# Refining a minibinder against a ribosomal protein acetyltransferase

The site on this target, the ribosomal protein S18-alanine N-acetyltransferase from Cellulosilyticum, mixes aromatic and aliphatic side chains with glutamates and several basic residues. A binder has to cover the greasy surfaces without leaving nearby charges buried and unpaired.

Target sequence: MAIVRTMTKADIEAVYDLECRSFSVPWSLDSLKKEIENKLAYYVVVEEDGAVAGYGGLWGVLGEGEVINIAVAIDYRGKGYGQLIMESLLDYSKEQGFERITLEVRYSNEVAKKLYIKNGFHQIAVRKNYYQKPTEDAIIMAYEVSK

Starting binder, 65 residues with three helices: MANNDNEGRGEINQMALGLAAAIDAAEAAGEIRTQADLRRVTKRYVEEEGTPFLQEHFYFHFRLD

Backbone model:
Amino acid sequence: MAIVRTMTKADIEAVYDLECRSFSVPWSLDSLKKEIENKLAYYVVVEEDGAVAGYGGLWGVLGEGEVINIAVAIDYRGKGYGQLIMESLLDYSKEQGFERITLEVRYSNEVAKKLYIKNGFHQIAVRKNYYQKPTEDAIIMAYEVSK
Amino acid sequence: MANNDNEGRGEINQMALGLAAAIDAAEAAGEIRTQADLRRVTKRYVEEEGTPFLQEHFYFHFRLD
């Protein structure tokens, strides 16, 4: 059984392990510890049978938010967990009265772009050469929060 | 889905942490009573602490103009 819940200090090591398995440049353990204390941020985990299967977060100020990360461990992909995380972040943004949520995605990342479009995001900009290794443009997408 | 974050992502997150602390300090000092105060404090921090990349990023994503 899987649930989405607020990330706590007890999750930090599992989230760090997921970061190290998922990314070539993972966040440090110290950065994750600091992020759980960030009053401007909201983090959730997807828990399946006691294991952290994924996490995501956003942060914001002045009614404007930015998705920080959405990550699902490779062994848990294809189960809709990225969608569950996204839904939780968007629900939070509505509850908090945000006006807009933005994110960046690699121009070539069709899977992520389809997920974001499905959830109501639309393209608002292109940032030339935003990503490195390899060099690639970013699509900037926005979700207009409805009241 | 995997995040294919770039080298600038860590700098953005560190900036956000620093902004949170600056807002806390300004609130404790009685500097924030309105959204205009919050905007002013946010702009000040971004301009004082941000590289050109970070300033552009925060101004665009948080509509600080």
């Amino acid at each position: 059984m899987a649930i989405v819940r607020t990330m706590t200090k007890a999750d930090i090591e599992a989230v760090y392990d997921l970061e190290c398995r998922s990314f070539s440049v993972p966040w440090s353990l110290d950065s994750l510890k600091k992020e759980i204390e960030n009053k401007l941020a909201y983090y959730v985990v997807v828990e399946e049978d006691g294991a952290v299967a994924g996490y995501g977060g956003l942060w914001g100020v002045l009614g404007e938010g930015e998705v920080i990360n959405i990550a699902v461990a490779i062994d848990y992909r294809g189960k809709g967990y990225g969608q569950l995380i996204m839904e939780s972040l968007l629900d939070y943004s509505k509850e908090q009265g945000f006006e807009r949520i933005t994110l960046e995605v690699r121009y070539s990342n069709e899977v992520a772009k389809k997920l974001y479009i499905k959830n109501g995001f639309h393209q608002i900009a292109v940032r030339k050469n935003y990503y490195q290794k390899p060099t690639e443009d970013a699509i900037i997408m926005a979700y207009e929060v409805s009241k | 889905m995997a995040n294919n974050d770039n080298e600038g992502r860590g700098e953005i997150n560190q900036m956000a942490l620093g902004l949170a602390a600056a807002i806390d300090a300004a609130e404790a000092a009685g500097e924030i009573r309105t959204q205009a105060d919050l905007r002013r404090v946010t702009k000040r921090y971004v301009e004082e602490e941000g590289t050109p990349f970070l300033q552009e990023h925060f101004y665009f994503h948080f509509r600080l103009d």

All structures and binding changes described here came from computation, with no laboratory measurement. Each round applied mutations to the baseline, the best design up to that point. Mutated residues always belong to the binder, and their contact partners to the target.

## Round 1: E7A, A20L, E56N

E7, in the binder's N-terminal loop, formed a salt bridge with target K133, as E56 in helix 3 did with R127. A20 in helix 1 rested against L40.

Predicted affinity was lower. L20 reached N38 and K39 as well, but both salt bridges vanished and binder I23 lost L40. Lost charge pairing or crowding could have been responsible.

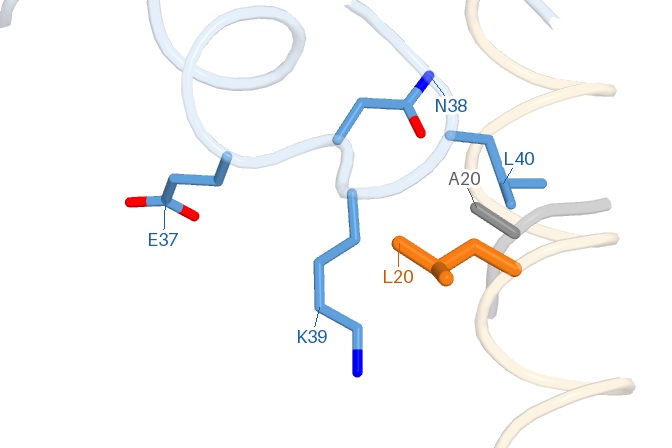
A20L beside target N38, K39 and L40, with the old side chain gray, the new one orange and target residues blue. The close-ups each come from a single predicted structure, whose polar contacts are dashed; a bond that most other predictions lack is treated as absent in the text.

## Round 2: G8Y, G10E

Neither glycine, both early in helix 1, had a steady target contact.

The pair brought a predicted gain and became the baseline. Y8 lay against target Y130 and E10 hydrogen-bonded to S31, while binder R9 left E66 and E104 for a site around E19 and W27. Added contacts may have helped, as may removing flexible glycines from a helix.

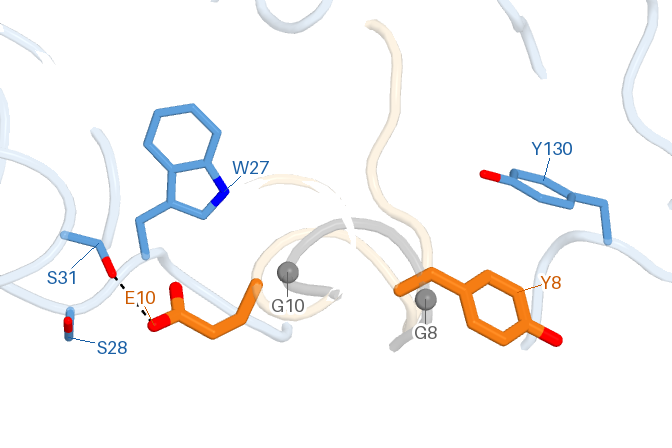
G8Y and G10E with target W27, S28, S31 and Y130.

## Round 3: N6I, E7L, Q14F

Loop residue N6 sat against target Y130 and Y131, E7 grazed V25 and Q132, and Q14 in helix 1 hydrogen-bonded to S31.

This variant came out behind in the prediction. I6 made only glancing contacts, and L7 and F14 had no steady partner. The hydrophobic replacements apparently found nowhere to bury themselves.

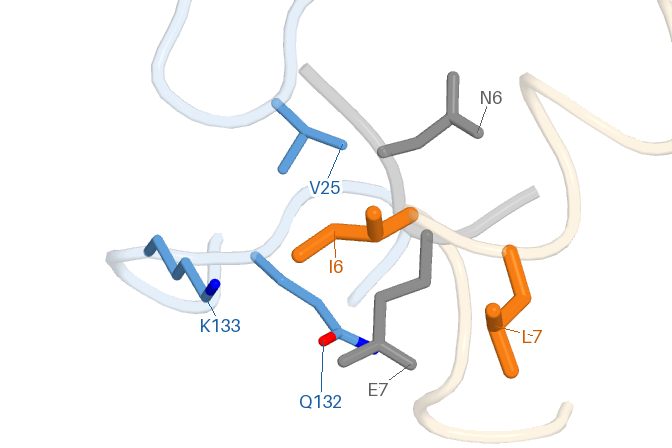
N6I and E7L near target V25, Q132 and K133, with the old binder laid onto the new pose.

## Round 4: N3P, R9E, R39Y

N3 hydrogen-bonded to target Y116 and the I70 backbone. R9 paired with E19, lay against F23 and W27, and bonded to V25, W27 and N69. R39 in helix 2 touched L62.

Predicted affinity fell sharply. Y39 kept L62, but P3 and E9 barely reached the target. Proline lacks a backbone NH to donate, and glutamate would be repelled by E19, so either could have disrupted this network.

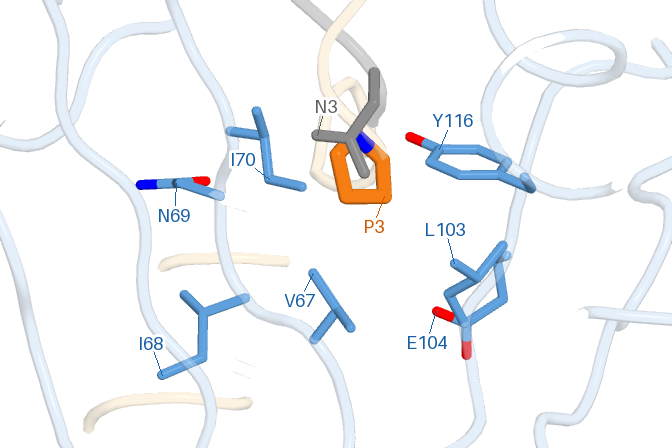
N3P near target N69, I70, E104 and Y116.

## Round 5: A20L, D24E

Along helix 1, A20 contacted target L40, and D24 both leaned on and paired with K39.

The result was inferior by the score. E24 kept the salt bridge and L20 added N38, yet binder L19 and I23 lost L40. As in round 1, leucine may have been too bulky to let its neighbors settle.

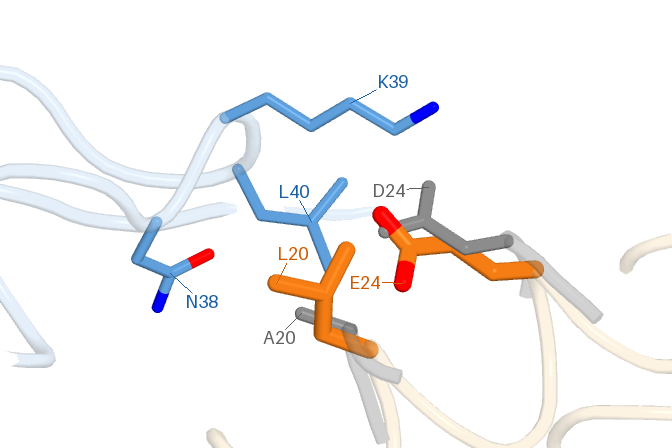
A20L and D24E beside target N38, K39 and L40.

## Round 6: F53E, H57Y, F62A

In helix 3, F53 touched target Y130, H57 hydrogen-bonded to E66 and R127, and F62 covered W59, V61, E64 and G65.

The combination was computed to be unfavorable. Y57 bonded to E66 and E104, but E53 had no steady partner and A62 hardly touched anything. Removing the ring at 62 plausibly left a hydrophobic patch uncovered.

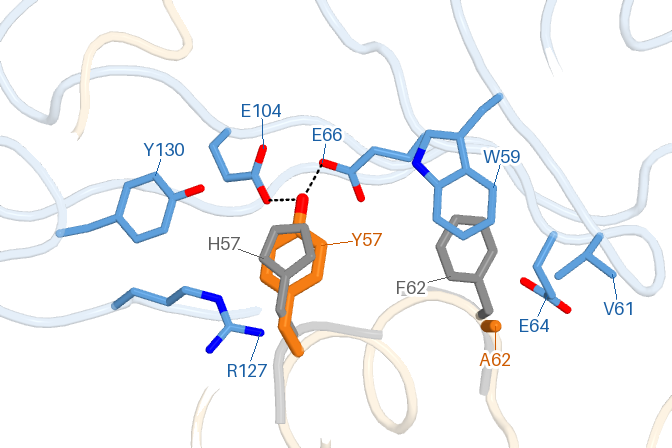
H57Y and F62A with target W59, V61, E64, E66 and E104.

## Round 7: Y8P, E10D

Y8 rested on target Y130, and E10 hydrogen-bonded to S31.

The prediction was essentially unchanged, so the baseline stayed. P8 still contacted Y130, while the shorter D10 only brushed W27 and S31. Neither the aromatic ring nor that hydrogen bond seemed essential, and proline is often tolerated in a helix's first turn.

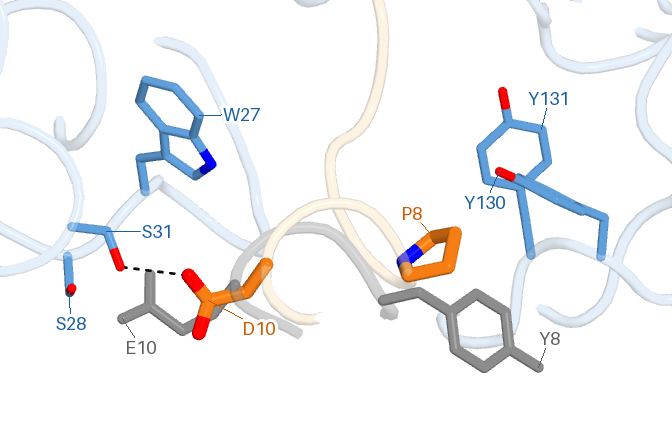
Y8P and E10D near target W27, S31, Y130 and Y131.

## Round 8: M1N, L38S

M1 made a backbone hydrogen bond with target V72 and nestled against A112 and L115. L38 in helix 2 covered V61 and L62.

A predicted loss followed. N1 and S38 retained only faint contacts, probably because small polar side chains cover these nonpolar surfaces poorly.

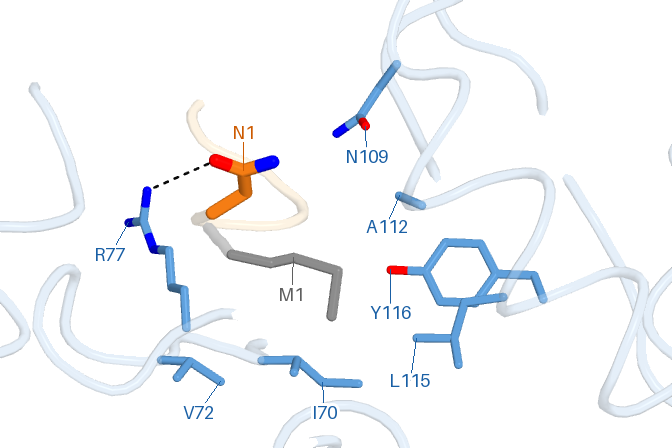
M1N among target I70, V72, R77, A112 and L115.

## Round 9: N3D, H57Y

N3 held target I70 and Y116, while H57 bonded to E66 and R127.

The variant came out level with the baseline in the prediction. D3 shifted to V105, N109 and Y131, and Y57 kept a bond to E66. Alternative polar contacts apparently sufficed, which also pointed away from H57Y as the cause of round 6's loss.

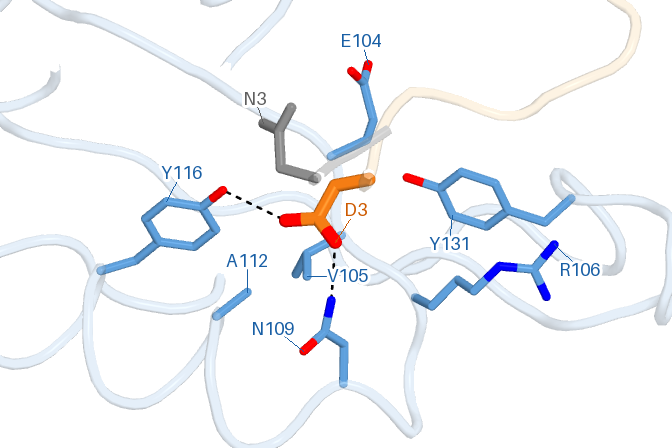
N3D near target V105, N109, Y116 and Y131.

## Round 10: I12K, A16M, T42V

I12 and A16 in helix 1 both touched target W59, and T42 in helix 2 touched L62.

This design was superior by the score and became the baseline. K12 kept W59 while forming salt bridges with E66 and E104. M16 spanned L40, W59 and V61, and V42 added V61. Charge pairing and fuller hydrophobic coverage were both plausible contributors.

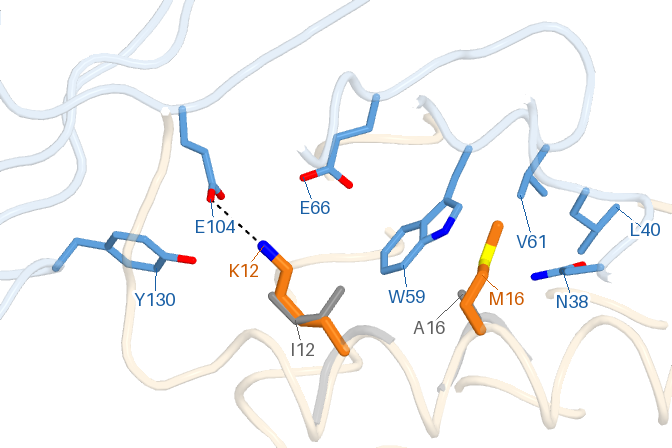
I12K and A16M with target L40, W59, V61, E66 and E104.

## Round 11: K12L, N13H, V42T

K12 contacted target W59, E66 and E104. Its neighbor N13 touched W27 and hydrogen-bonded to E35, and V42 covered V61 and L62.

Predicted affinity barely moved. L12 kept only W59 and T42 only L62, while H13 added S31 and W59. Either histidine compensated, or the lost contacts mattered little.

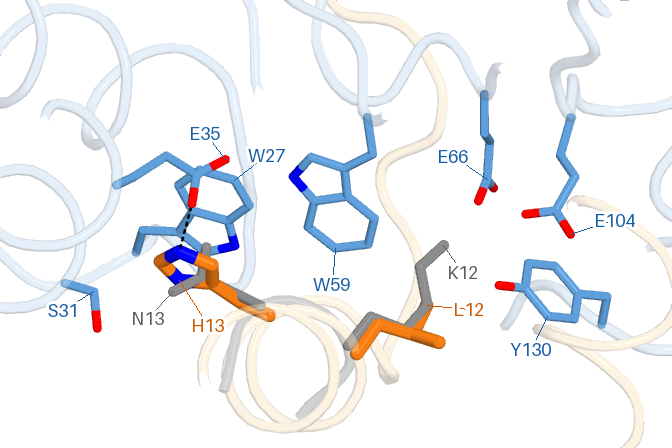
K12L and N13H with target W27, S31, E35, W59, E66 and E104.

## Round 12: N13H, V42T

N13 again started against target W27 and E35, and V42 against V61 and L62.

The score showed no real difference. H13 and T42 made the same contacts as in round 11, which differed only by K12L. The lysine's salt bridges therefore seemed dispensable, at least in this background.

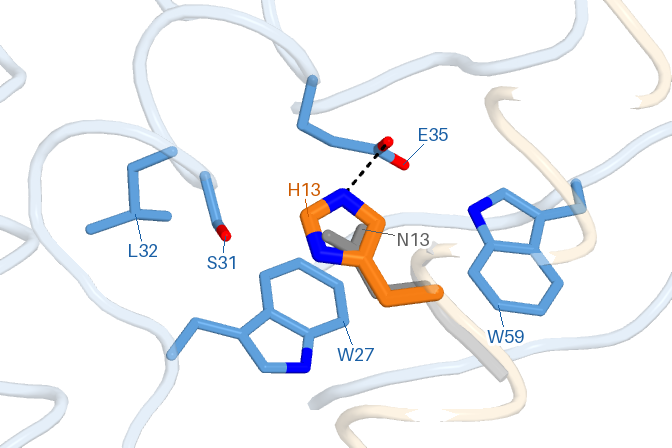
N13H among target W27, S31, E35 and W59.

## Round 13: E27K, R39K, F60T

E27 in helix 1 paired with target K39, and binder R39 touched L62. F60 in helix 3 lay across I124, A125 and I140, its backbone bonded to R100.

These mutations lowered predicted affinity. The lysine at 39 kept L62, but K27 lost its partner, and T60 touched only R127 and I140. Charge reversal and reduced hydrophobic coverage could each have contributed.

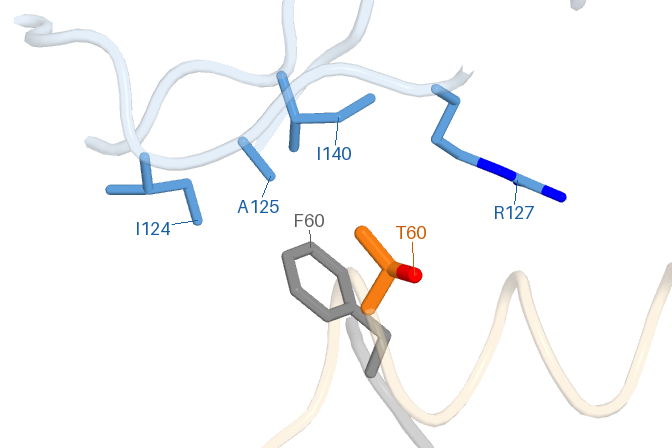
F60T beside target I124, A125, R127 and I140.

## Round 14: N13H, T34S

N13 contacted target W27 and E35, whereas T34, in a binder loop, had no steady partner.

The prediction was a tie. S34 stayed off the interface, and H13 again broadened its contacts without evident benefit. That made compensation by histidine less likely in rounds 11 and 12.

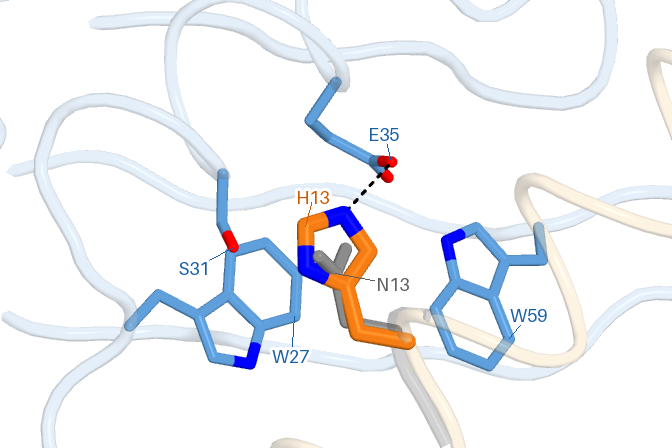
N13H with target W27, S31, E35 and W59.

## Round 15: Y8G, K12R, R63I

Y8 touched target Y130, and K12 contacted W59, E66 and E104. R63, in the C-terminal loop, paired with E64 and E99 despite lying near the positive R100.

The variant fell far behind in the prediction. G8 lost Y130, R12 kept the salt bridges but lost W59, and I63 merely touched E64. Glycine's flexibility and the missing charge at 63 were both plausible causes.

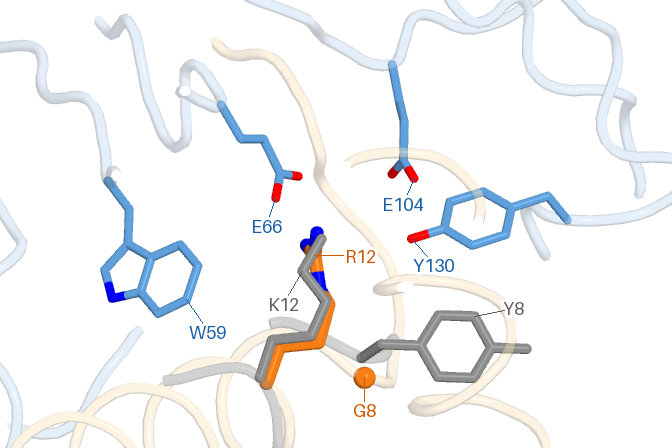
Y8G and K12R near target W59, E66, E104 and Y130.

## Round 16: M1L, F60K

M1 bonded to the backbone of target A71 and V72 and touched A112 and L115. F60 covered I124, A125 and I140.

The pair was computed to be unfavorable. L1 lost A71 and L115, while K60 kept its backbone bond to R100 but rested on I140 alone. Both replacements apparently filled their hydrophobic sites less completely.

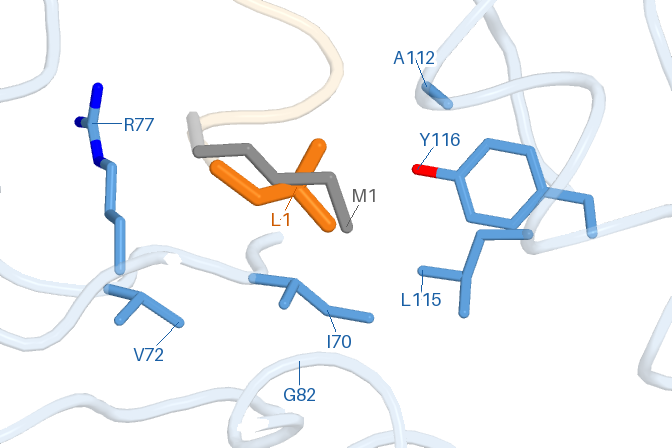
M1L among target I70, V72, A112 and L115.

## Round 17: F62S, R63K

F62 spread across target W59, V61 and E64 through E66, and R63 paired with E64 and E99.

The predicted loss was large. S62 had no steady contact, and K63 touched L62 and kept only the E99 salt bridge. Weakening two adjacent anchors together may have loosened this end of the binder.

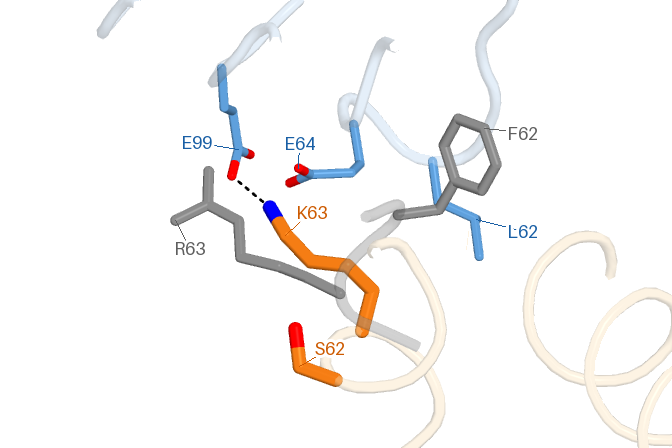
F62S and R63K near target L62, E64 and E99, with the old binder laid onto the new pose.

## Round 18: E7D, F62N

E7 touched target Q132, and F62 covered the patch around W59 and V61.

This design was inferior by the score. D7 preserved its contact, while N62 hydrogen-bonded to the backbone of V61 and E64 but lost W59. As in rounds 6 and 17, losing the ring was the likely cost, and new hydrogen bonds did not make up for it.

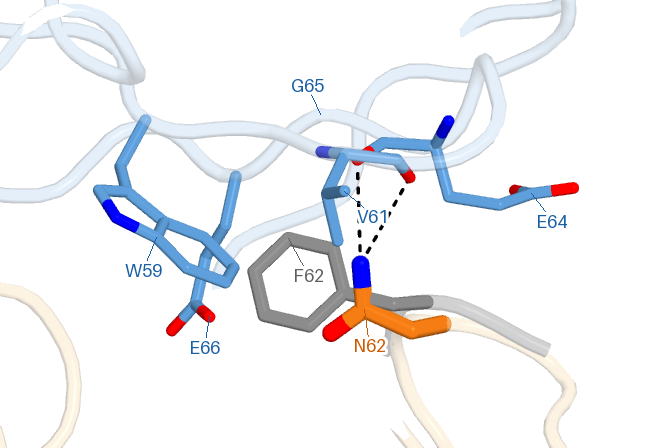
F62N with target W59, V61, E64, G65 and E66.

## Round 19: A2S, E10R, F53N

A2 rested against target S22 and F23, E10 bonded to S31, and F53 touched Y130.

Predicted affinity stayed about the same. S2 lost its contacts, R10 moved to V25 and P26, and N53 only skimmed R127. These positions appeared to tolerate varied chemistry.

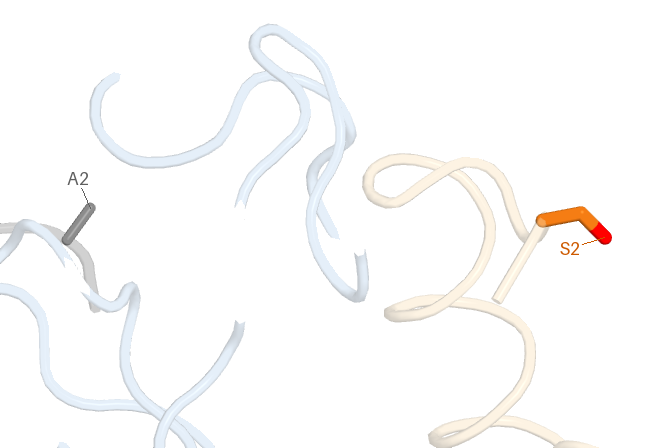
A2S, with the old binder laid onto the new pose and no target residue close enough to draw.

## The best design

The round 10 design, carrying G8Y, G10E, I12K, A16M and T42V, was the best overall. Its predicted affinity was higher than the start's, and its interface was modelled with confidence.

Final sequence: MANNDNEYREEKNQMMLGLAAAIDAAEAAGEIRTQADLRRVVKRYVEEEGTPFLQEHFYFHFRLD

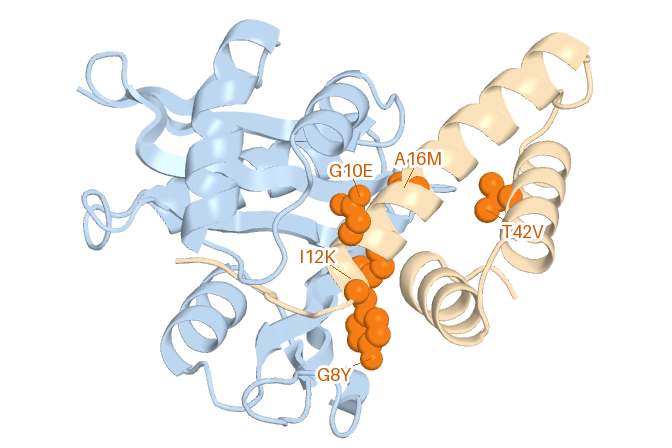
The final complex, with the target pale blue, the binder pale orange and side chains that differ from the start as orange spheres.

## What this target wants

Because mutations always came in groups, individual preferences remain inferences. The predictions favored large hydrophobic side chains on the binder: F62 and M16 over target W59 and V61, F60 over I124 and I140, M1 against A112 and L115, and L38 by L62. They also favored keeping arginines beside target glutamates, R9 at E19 and R63 at E64 and E99, along with acidic residues facing target K39.

Position 8 did well in the predictions with tyrosine or proline against target Y130, and position 3 with asparagine or aspartate. Positions 10, 12, 13, 42, 53 and 57 accepted alternatives. Predicted losses accompanied small or polar replacements for the hydrophobic anchors, leucine at 20, greasy residues at 6, 7 and 14, glycine at 8, proline at 3, and charge reversal at 9 or 27.